# Fitting a minibinder to a methyltransferase surface

How does a small protein grip a surface where greasy side chains lie among exposed backbone groups and scattered charges? That is the problem posed by our site, a patch of loops and helix on a bacterial methylated-DNA--[protein]-cysteine S-methyltransferase.

Here is the target: MIRLDLCTEFQQKVLRTEHGIPRGHVSTYQRIAGYLGKPLGARAVGSALANNPFPLIIPCHRAIRSDRTLGGYQGGVGMKRALLEMESISFDDSGRVAAADFFY

And here is our 94-residue starting binder: SRFEKLYEAFLENNPNLSESAKEKAKKIVEKIEEKLGDSAKNEEIIEYLKEILKERGLDDAVEKLEFLRKKFPDDLEPIIFQAIKALIYLEENQ

Structure prediction before any mutation:
């Protein structure tokens, strides 16, 4: 169980679920929300991940929007893209993630 | 001092910290100043923090830190903030 001084119970569930995404894969806020039993919670998931206080410890760059745009990241969208590229995730010419399938 | 400015910038970029987390961040910044001196450059700060994270077995964090340092050499302060927060996490989980 992750016990974090800076995280709500909901945020901890979101971070734990996102942490389950393997390196080299991505998922979406909507799919994470659905996995947590909250199919209308994509926006709340995105906010929880954008406010992750420990991005070096608990990765939060592997969740994106359903339209394949990146959404927020604490260090900025440029750092989110760089971290995804480090994990061999491709981007198309419009800057959207080109992954074939989403985890979850 | 530059470390007072570093701590103030850290708080500005992390406005929702608990008082406990703020105290831990202050102690970490004070340790950086004590170890490296007031003239330390951001790259030296990152190397020191990277050594601590490696000592604690956080190899994935060290890999990410080094990658971001090389990718964003002119914007190291946000990377330092992420490393400080990793150390706060370690103190909470000792």
């Amino acid at each position: 169980m992750i016990r974090l001084d800076l995280c709500t119970e909901f945020q901890q569930k979101v971070l734990r679920t996102e942490h389950g995404i393997p390196r080299g894969h991505v998922s979406t806020y909507q799919r994470i929300a659905g996995y947590l039993g909250k199919p209308l919670g994509a926006r709340a998931v995105g906010s929880a991940l954008a406010n992750n206080p420990f991005p070096l410890i608990i990765p939060c760059h592997r969740a994106i929007r359903s339209d394949r745009t990146l959404g927020g990241y604490q260090g900025g969208v440029g750092m989110k893209r760089a971290l995804l590229e480090m994990e061999s995730i491709s981007f198309d010419d419009s800057g959207r993630v080109a992954a074939a399938d989403f985890f979850y | 001092s530059r470390f007072e400015k570093l701590y103030e910038a850290f708080l500005e970029n992390n406005p929702n910290l608990s008082e406990s987390a703020k105290e831990k961040a202050k102690k970490i910044v004070e340790k950086i100043e004590e170890k490296l001196g007031d003239s330390a450059k951001n790259e030296e700060i990152i190397e020191y923090l990277k050594e601590i994270l490696k000592e604690r077995g956080l190899d994935d964090a060290v890999e990410k830190l080094e990658f971001l340092r090389k990718k964003f050499p002119d914007d190291l302060e946000p990377i330092i903030f992420q490393a400080i927060k990793a150390l706060i996490y370690l103190e909470e989980n000792q």

The binder meets the target mainly through its helices 4 and 5. We compare each design with the reference, the best one so far. All structures and binding effects are computed, not measured, and may be mistaken.

## 1. F67->M/Q82->R

Binder F67, in helix 4, rests on target A82 and M86, and Q82, in helix 5, on target P55 and L56. Predicted affinity after these substitutions stands below that of the reference. No reliable pose emerges, and we cannot assign blame, so we keep the start.

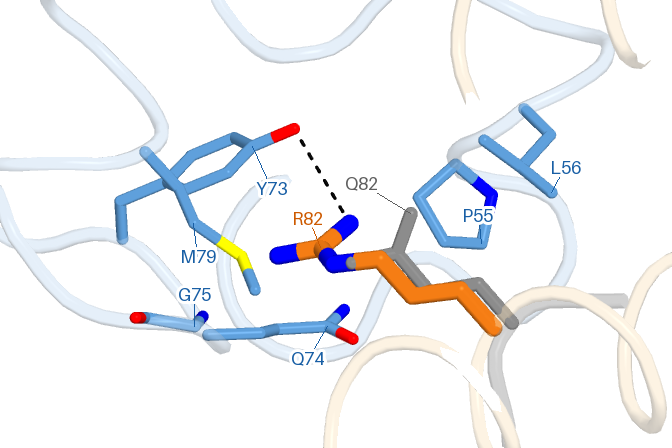
Q82->R near target P55, L56 and M79, with the old side chain gray, the new one orange and target residues blue. Dashes in these pictures mark polar contacts in a single prediction; a bond that most other predictions lack is treated as absent in the text.

## 2. F67->Y

Now we add a hydroxyl to the ring lying on target A82 and M86. This is expected to raise affinity, and we adopt it. Y67 keeps both contacts, while binder K71 gains a salt bridge to target E85, so perhaps helix 4 seats better.

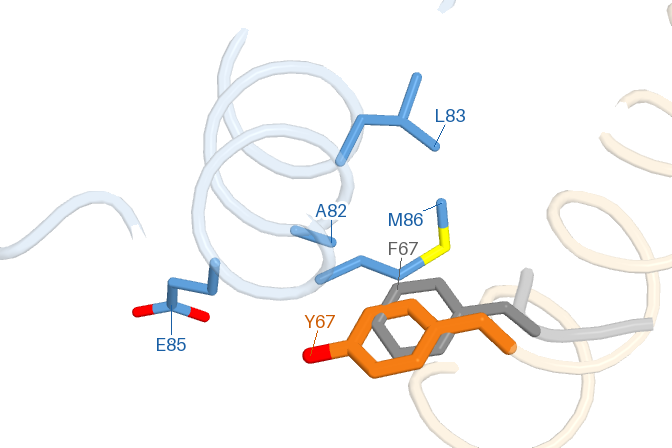
F67->Y beside target A82, L83, E85 and M86.

## 3. L65->I

L65, in helix 4, touches target L56. With isoleucine, predicted binding persists essentially unchanged. The contact survives, suggesting that either isomer serves, and we keep leucine.

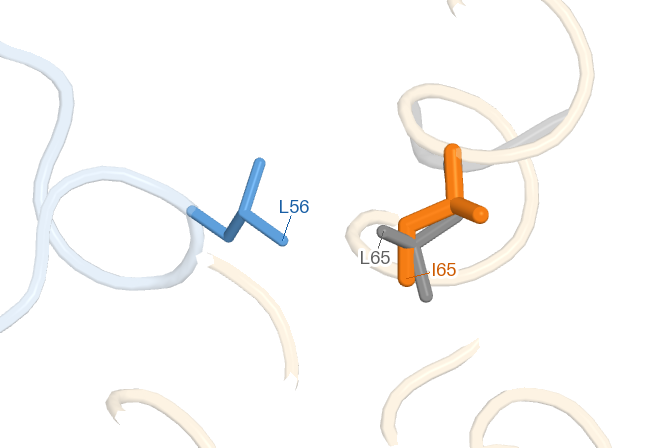
L65->I beside target L56.

## 4. Q82->N

What if we shorten the glutamine against target P55 and L56? This yields a looser binder in the model, so Q82 stays. Asparagine touches the same pair, but contacts elsewhere with target M86, L6 and R3 disappear. Possibly its shorter reach shifts the whole binder.

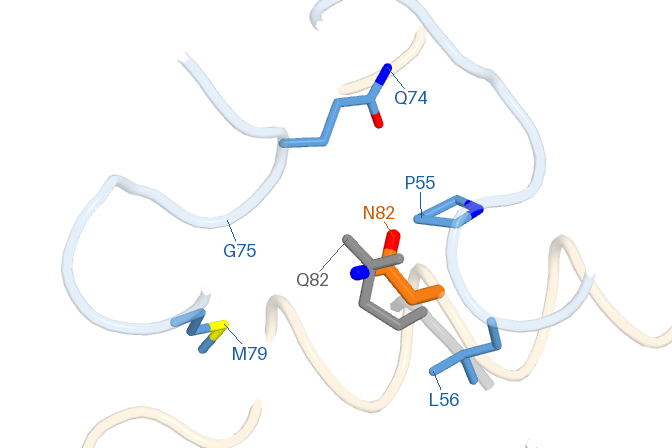
Q82->N near target P55, L56 and M79.

## 5. I79->V/K85->Q/I88->L

These helix 5 residues only graze the target: I79 at M79, K85 around P53 and Q74, and I88 at F54. The variant may well bind as tightly as the reference, by prediction. V79 now packs against target M79 and Q85 hydrogen-bonds to target Q74, while L88 remains peripheral. Losses at target M86 and L6 may offset the gains, and the reference stands.

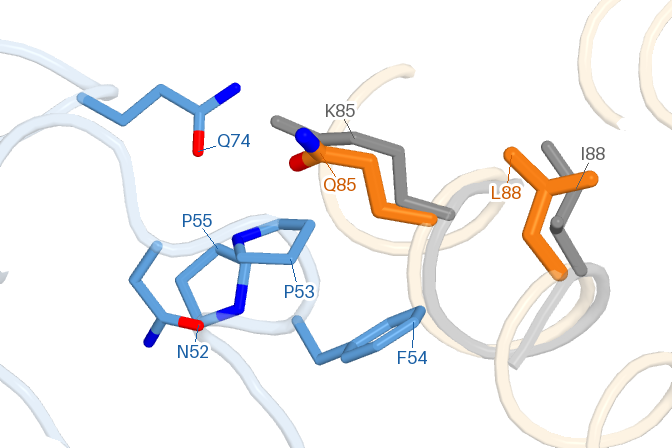
K85->Q/I88->L near target P53, F54, P55 and Q74.

## 6. Q82->K

We return to the glutamine on target P55 and L56. Carrying lysine, the binder forms a predicted interaction that matches the reference. K82 adds contact with target Y73 and a hydrogen bond to the Q74 backbone, but binder K71 loses its salt bridge. It looks like an even trade, and we retain glutamine.

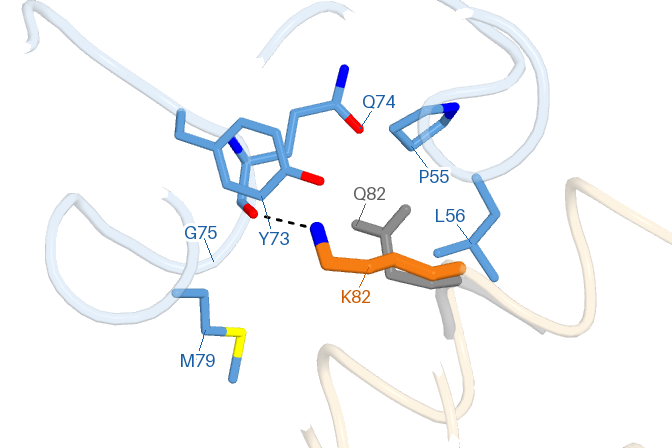
Q82->K near target P55, L56, Y73 and Q74.

## 7. I88->A/Y89->E

In helix 5, I88 brushes target F54, while Y89 covers target F54 and I57 and hydrogen-bonds to the R3 backbone. Computed affinity falls below the reference, and we drop the pair. There is no dependable pose to inspect. Replacing aromatic cover with a charge is a plausible cost, though neither substitution is isolated.

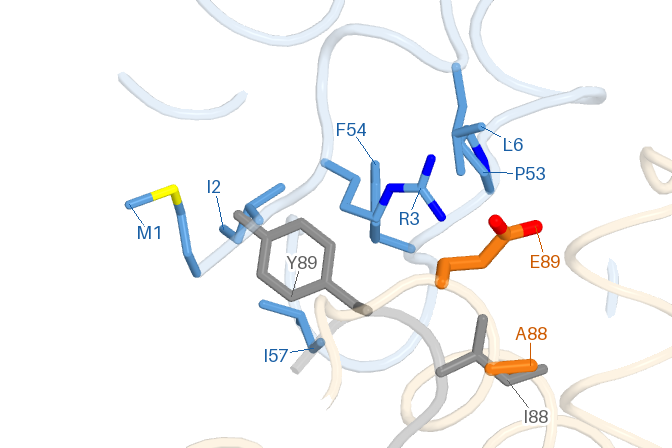
I88->A/Y89->E near target R3, L6, F54 and I57.

## 8. R2->Q/A21->E/L58->E

R2 and A21, in binder helices 1 and 2, make no lasting target contact, while loop residue L58 touches target I57. Together, the substitutions are expected to raise affinity, and all three go forward. E21 forms a salt bridge with target R3, E58 still touches I57, and binder K85 gains a hydrogen bond to the target P53 backbone. These polar links may help, but the credit belongs to the set.

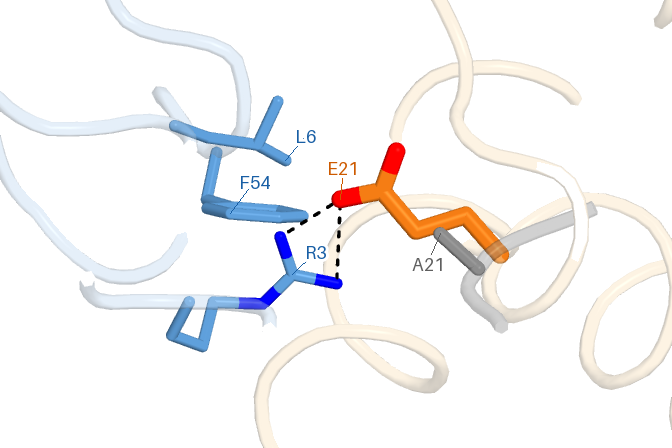
A21->E near target R3, L6 and F54.

## 9. L68->I/E92->D

Binder L68, in helix 4, sits against target M79 and L83, and E92 reaches target I2. Relative to the reference, predicted binding deteriorates, so we keep neither. I68 holds both partners, whereas the shorter D92 loses steady contact. Either altered branching or lost reach could be responsible.

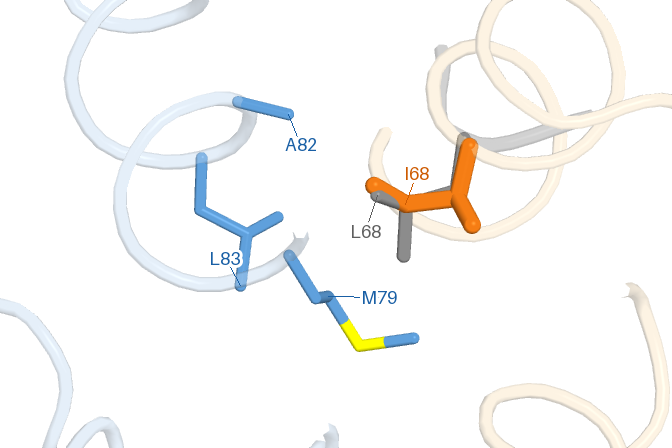
L68->I beside target M79, A82 and L83.

## 10. E58->I

Our loop glutamate lies against target I57, and we swap it for a hydrocarbon side chain. The prediction is a looser binder, so E58 stays. Isoleucine hardly reaches I57. Both leucine and glutamate make that contact, so branching close to the backbone may fit poorly here.

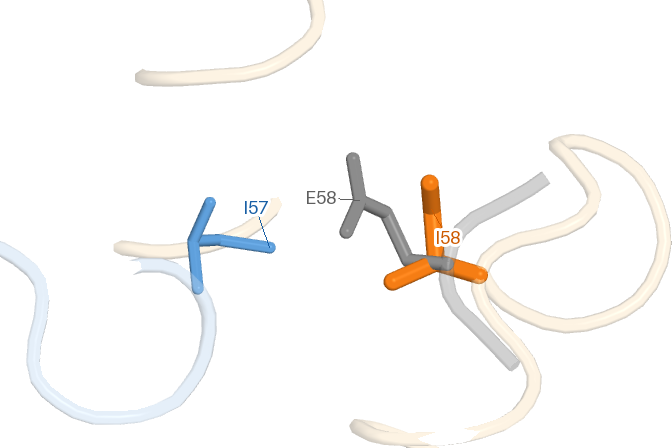
E58->I beside target I57.

## 11. F72->M/E92->K

Binder loop residue F72 contacts target M79 and A82, and E92 contacts target I2. In the model, this variant may well bind more tightly, and it becomes the reference. M72 settles on target G78 and M79, while K92 touches target L6. A flexible methionine may follow the helix surface better, but we cannot separate its effect from the lysine's.

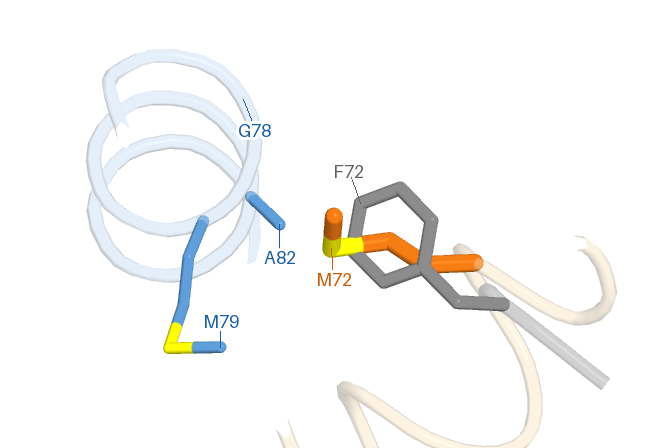
F72->M beside target G78, M79 and A82.

## 12. A86->E

A86, in helix 5, sets its methyl group against target I57. Carrying glutamate, the binder forms a far weaker predicted interaction, and we keep alanine. E86 touches target F54, L56 and I57 and even hydrogen-bonds to their loop's backbone, yet binder K85 loses target P53 and Y89 loses I57. Burying a bulky, charged group probably costs more than the new contacts repay.

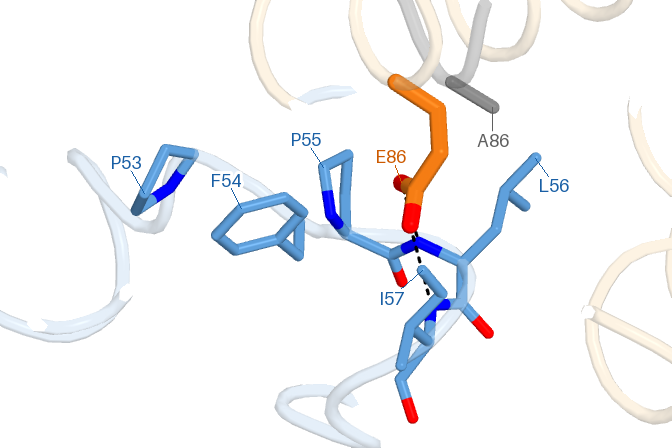
A86->E against the target loop from P53 to I57.

## 13. K64->V/Q82->I

K64, in helix 4, hydrogen-bonds to the target L56 backbone and lies along L56, L83 and M86. Binder Q82 now touches target P55, L56, G75 and M79. Predicted affinity after the pair stands below the reference, which we retain. Both replacements reach less of the target, the hydrogen bond goes, and binder E63 loses its salt bridge to target R23. Short, branched side chains seem poor stand-ins for these long polar ones.

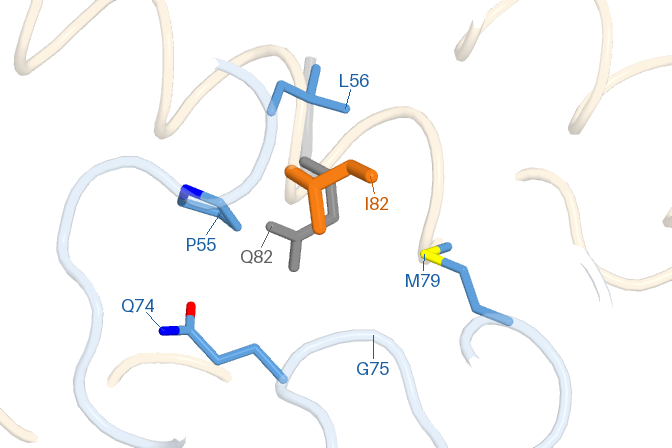
Q82->I near target P55, L56, G75 and M79.

## 14. Y7->E/N16->E

Neither binder Y7, in helix 1, nor N16, in a loop, touches the target consistently. The two glutamates are expected to raise affinity, and we carry them forward. E16 merely skims target Q74 and E7 makes no steady contact, so the contacts do not explain this gain.

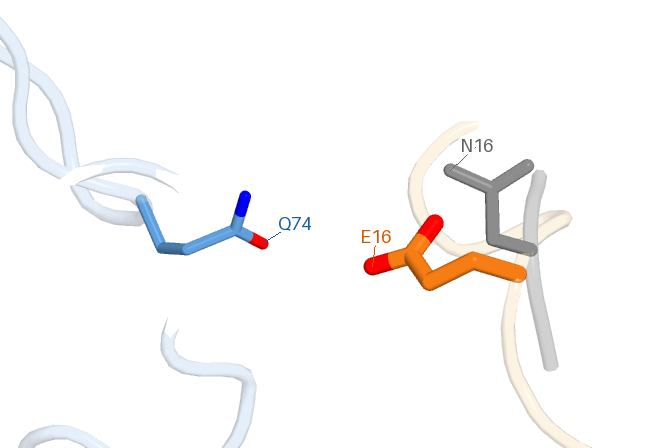
N16->E near target Q74.

## 15. A61->V

A61, in helix 4, lies just within reach of target L56 and I57. With valine, predicted binding improves, giving us a new reference. V61 packs against both residues, probably filling a small hydrophobic gap.

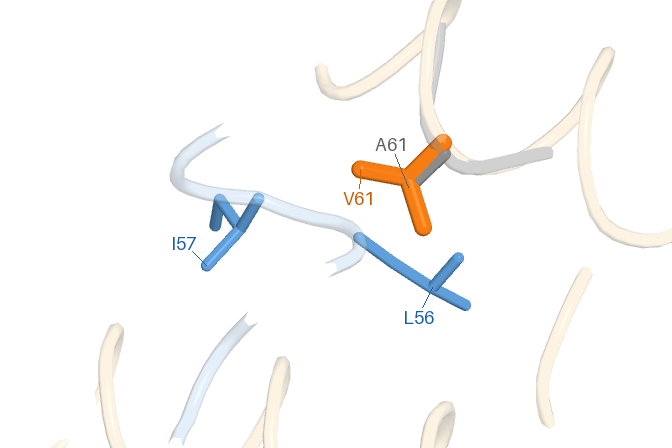
A61->V beside target L56 and I57.

## 16. K64->N/K85->R/L90->F

Binder K64 and K85 hydrogen-bond to the target backbone at L56 and P53, respectively, and pack on nearby nonpolar residues. L90, in helix 5, touches target I57. These substitutions yield a far looser binder in the model, and we discard them. N64 keeps only target L83, R85 keeps its backbone bond but loses its packing, and F90 still touches I57. Lost lysine contacts are a likely cause, though no single substitution is isolated.

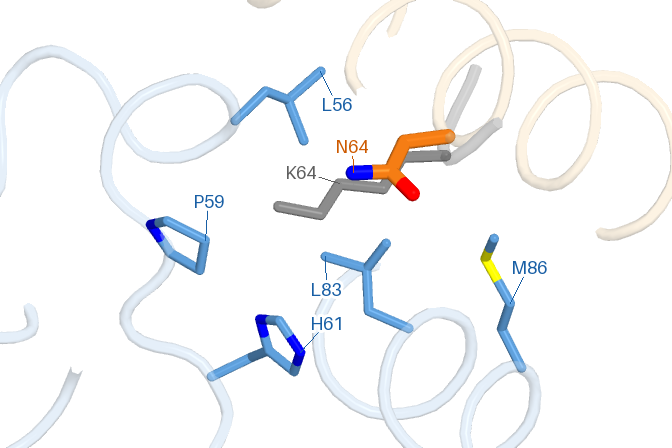
K64->N near target L56, L83 and M86.

## What this target wants

The best design overall is design 15, predicted to bind far better than the start. It carries R2->Q/Y7->E/N16->E/A21->E/L58->E/A61->V/F67->Y/F72->M/E92->K.

Here is its sequence: SQFEKLEEAFLENNPELSESEKEKAKKIVEKIEEKLGDSAKNEEIIEYLKEILKERGEDDVVEKLEYLRKKMPDDLEPIIFQAIKALIYLEKNQ

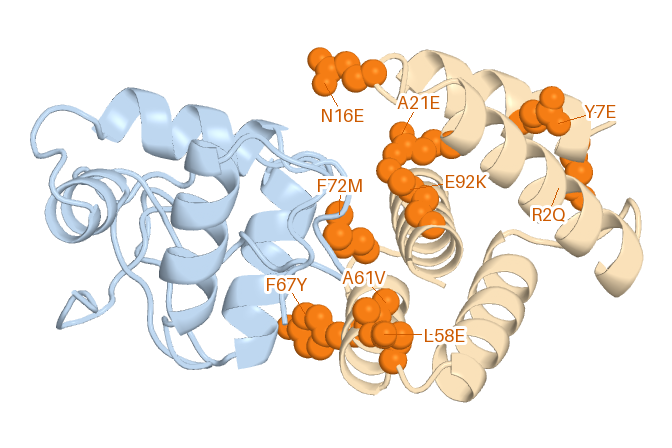
The final complex, with the target pale blue, the binder pale orange and side chains that differ from the start as orange spheres.

The predictions favor covering two hydrophobic patches. Against the target loop from P53 to I57, they favor valine at binder position 61, leucine or isoleucine at 65, a long polar glutamine or lysine at 82, a small alanine at 86 and tyrosine at 89. Against the target helix from G78 to M86, they favor tyrosine at binder position 67, with L68 and M72 alongside. The evidence for 68, 72 and 89 comes only from combined substitutions.

Around this packing, the favored design keeps binder K64 and K85 bonded to the target backbone, and binder E63 and K71 paired with target R23 and E85. The predictions argue against burying a charge at binder position 86, shortening 82 or placing isoleucine at 58, and, less directly, against shortening 64. A hydrophobic neighbor alone is no reason to choose a greasier side chain, because its length and shape must also fit.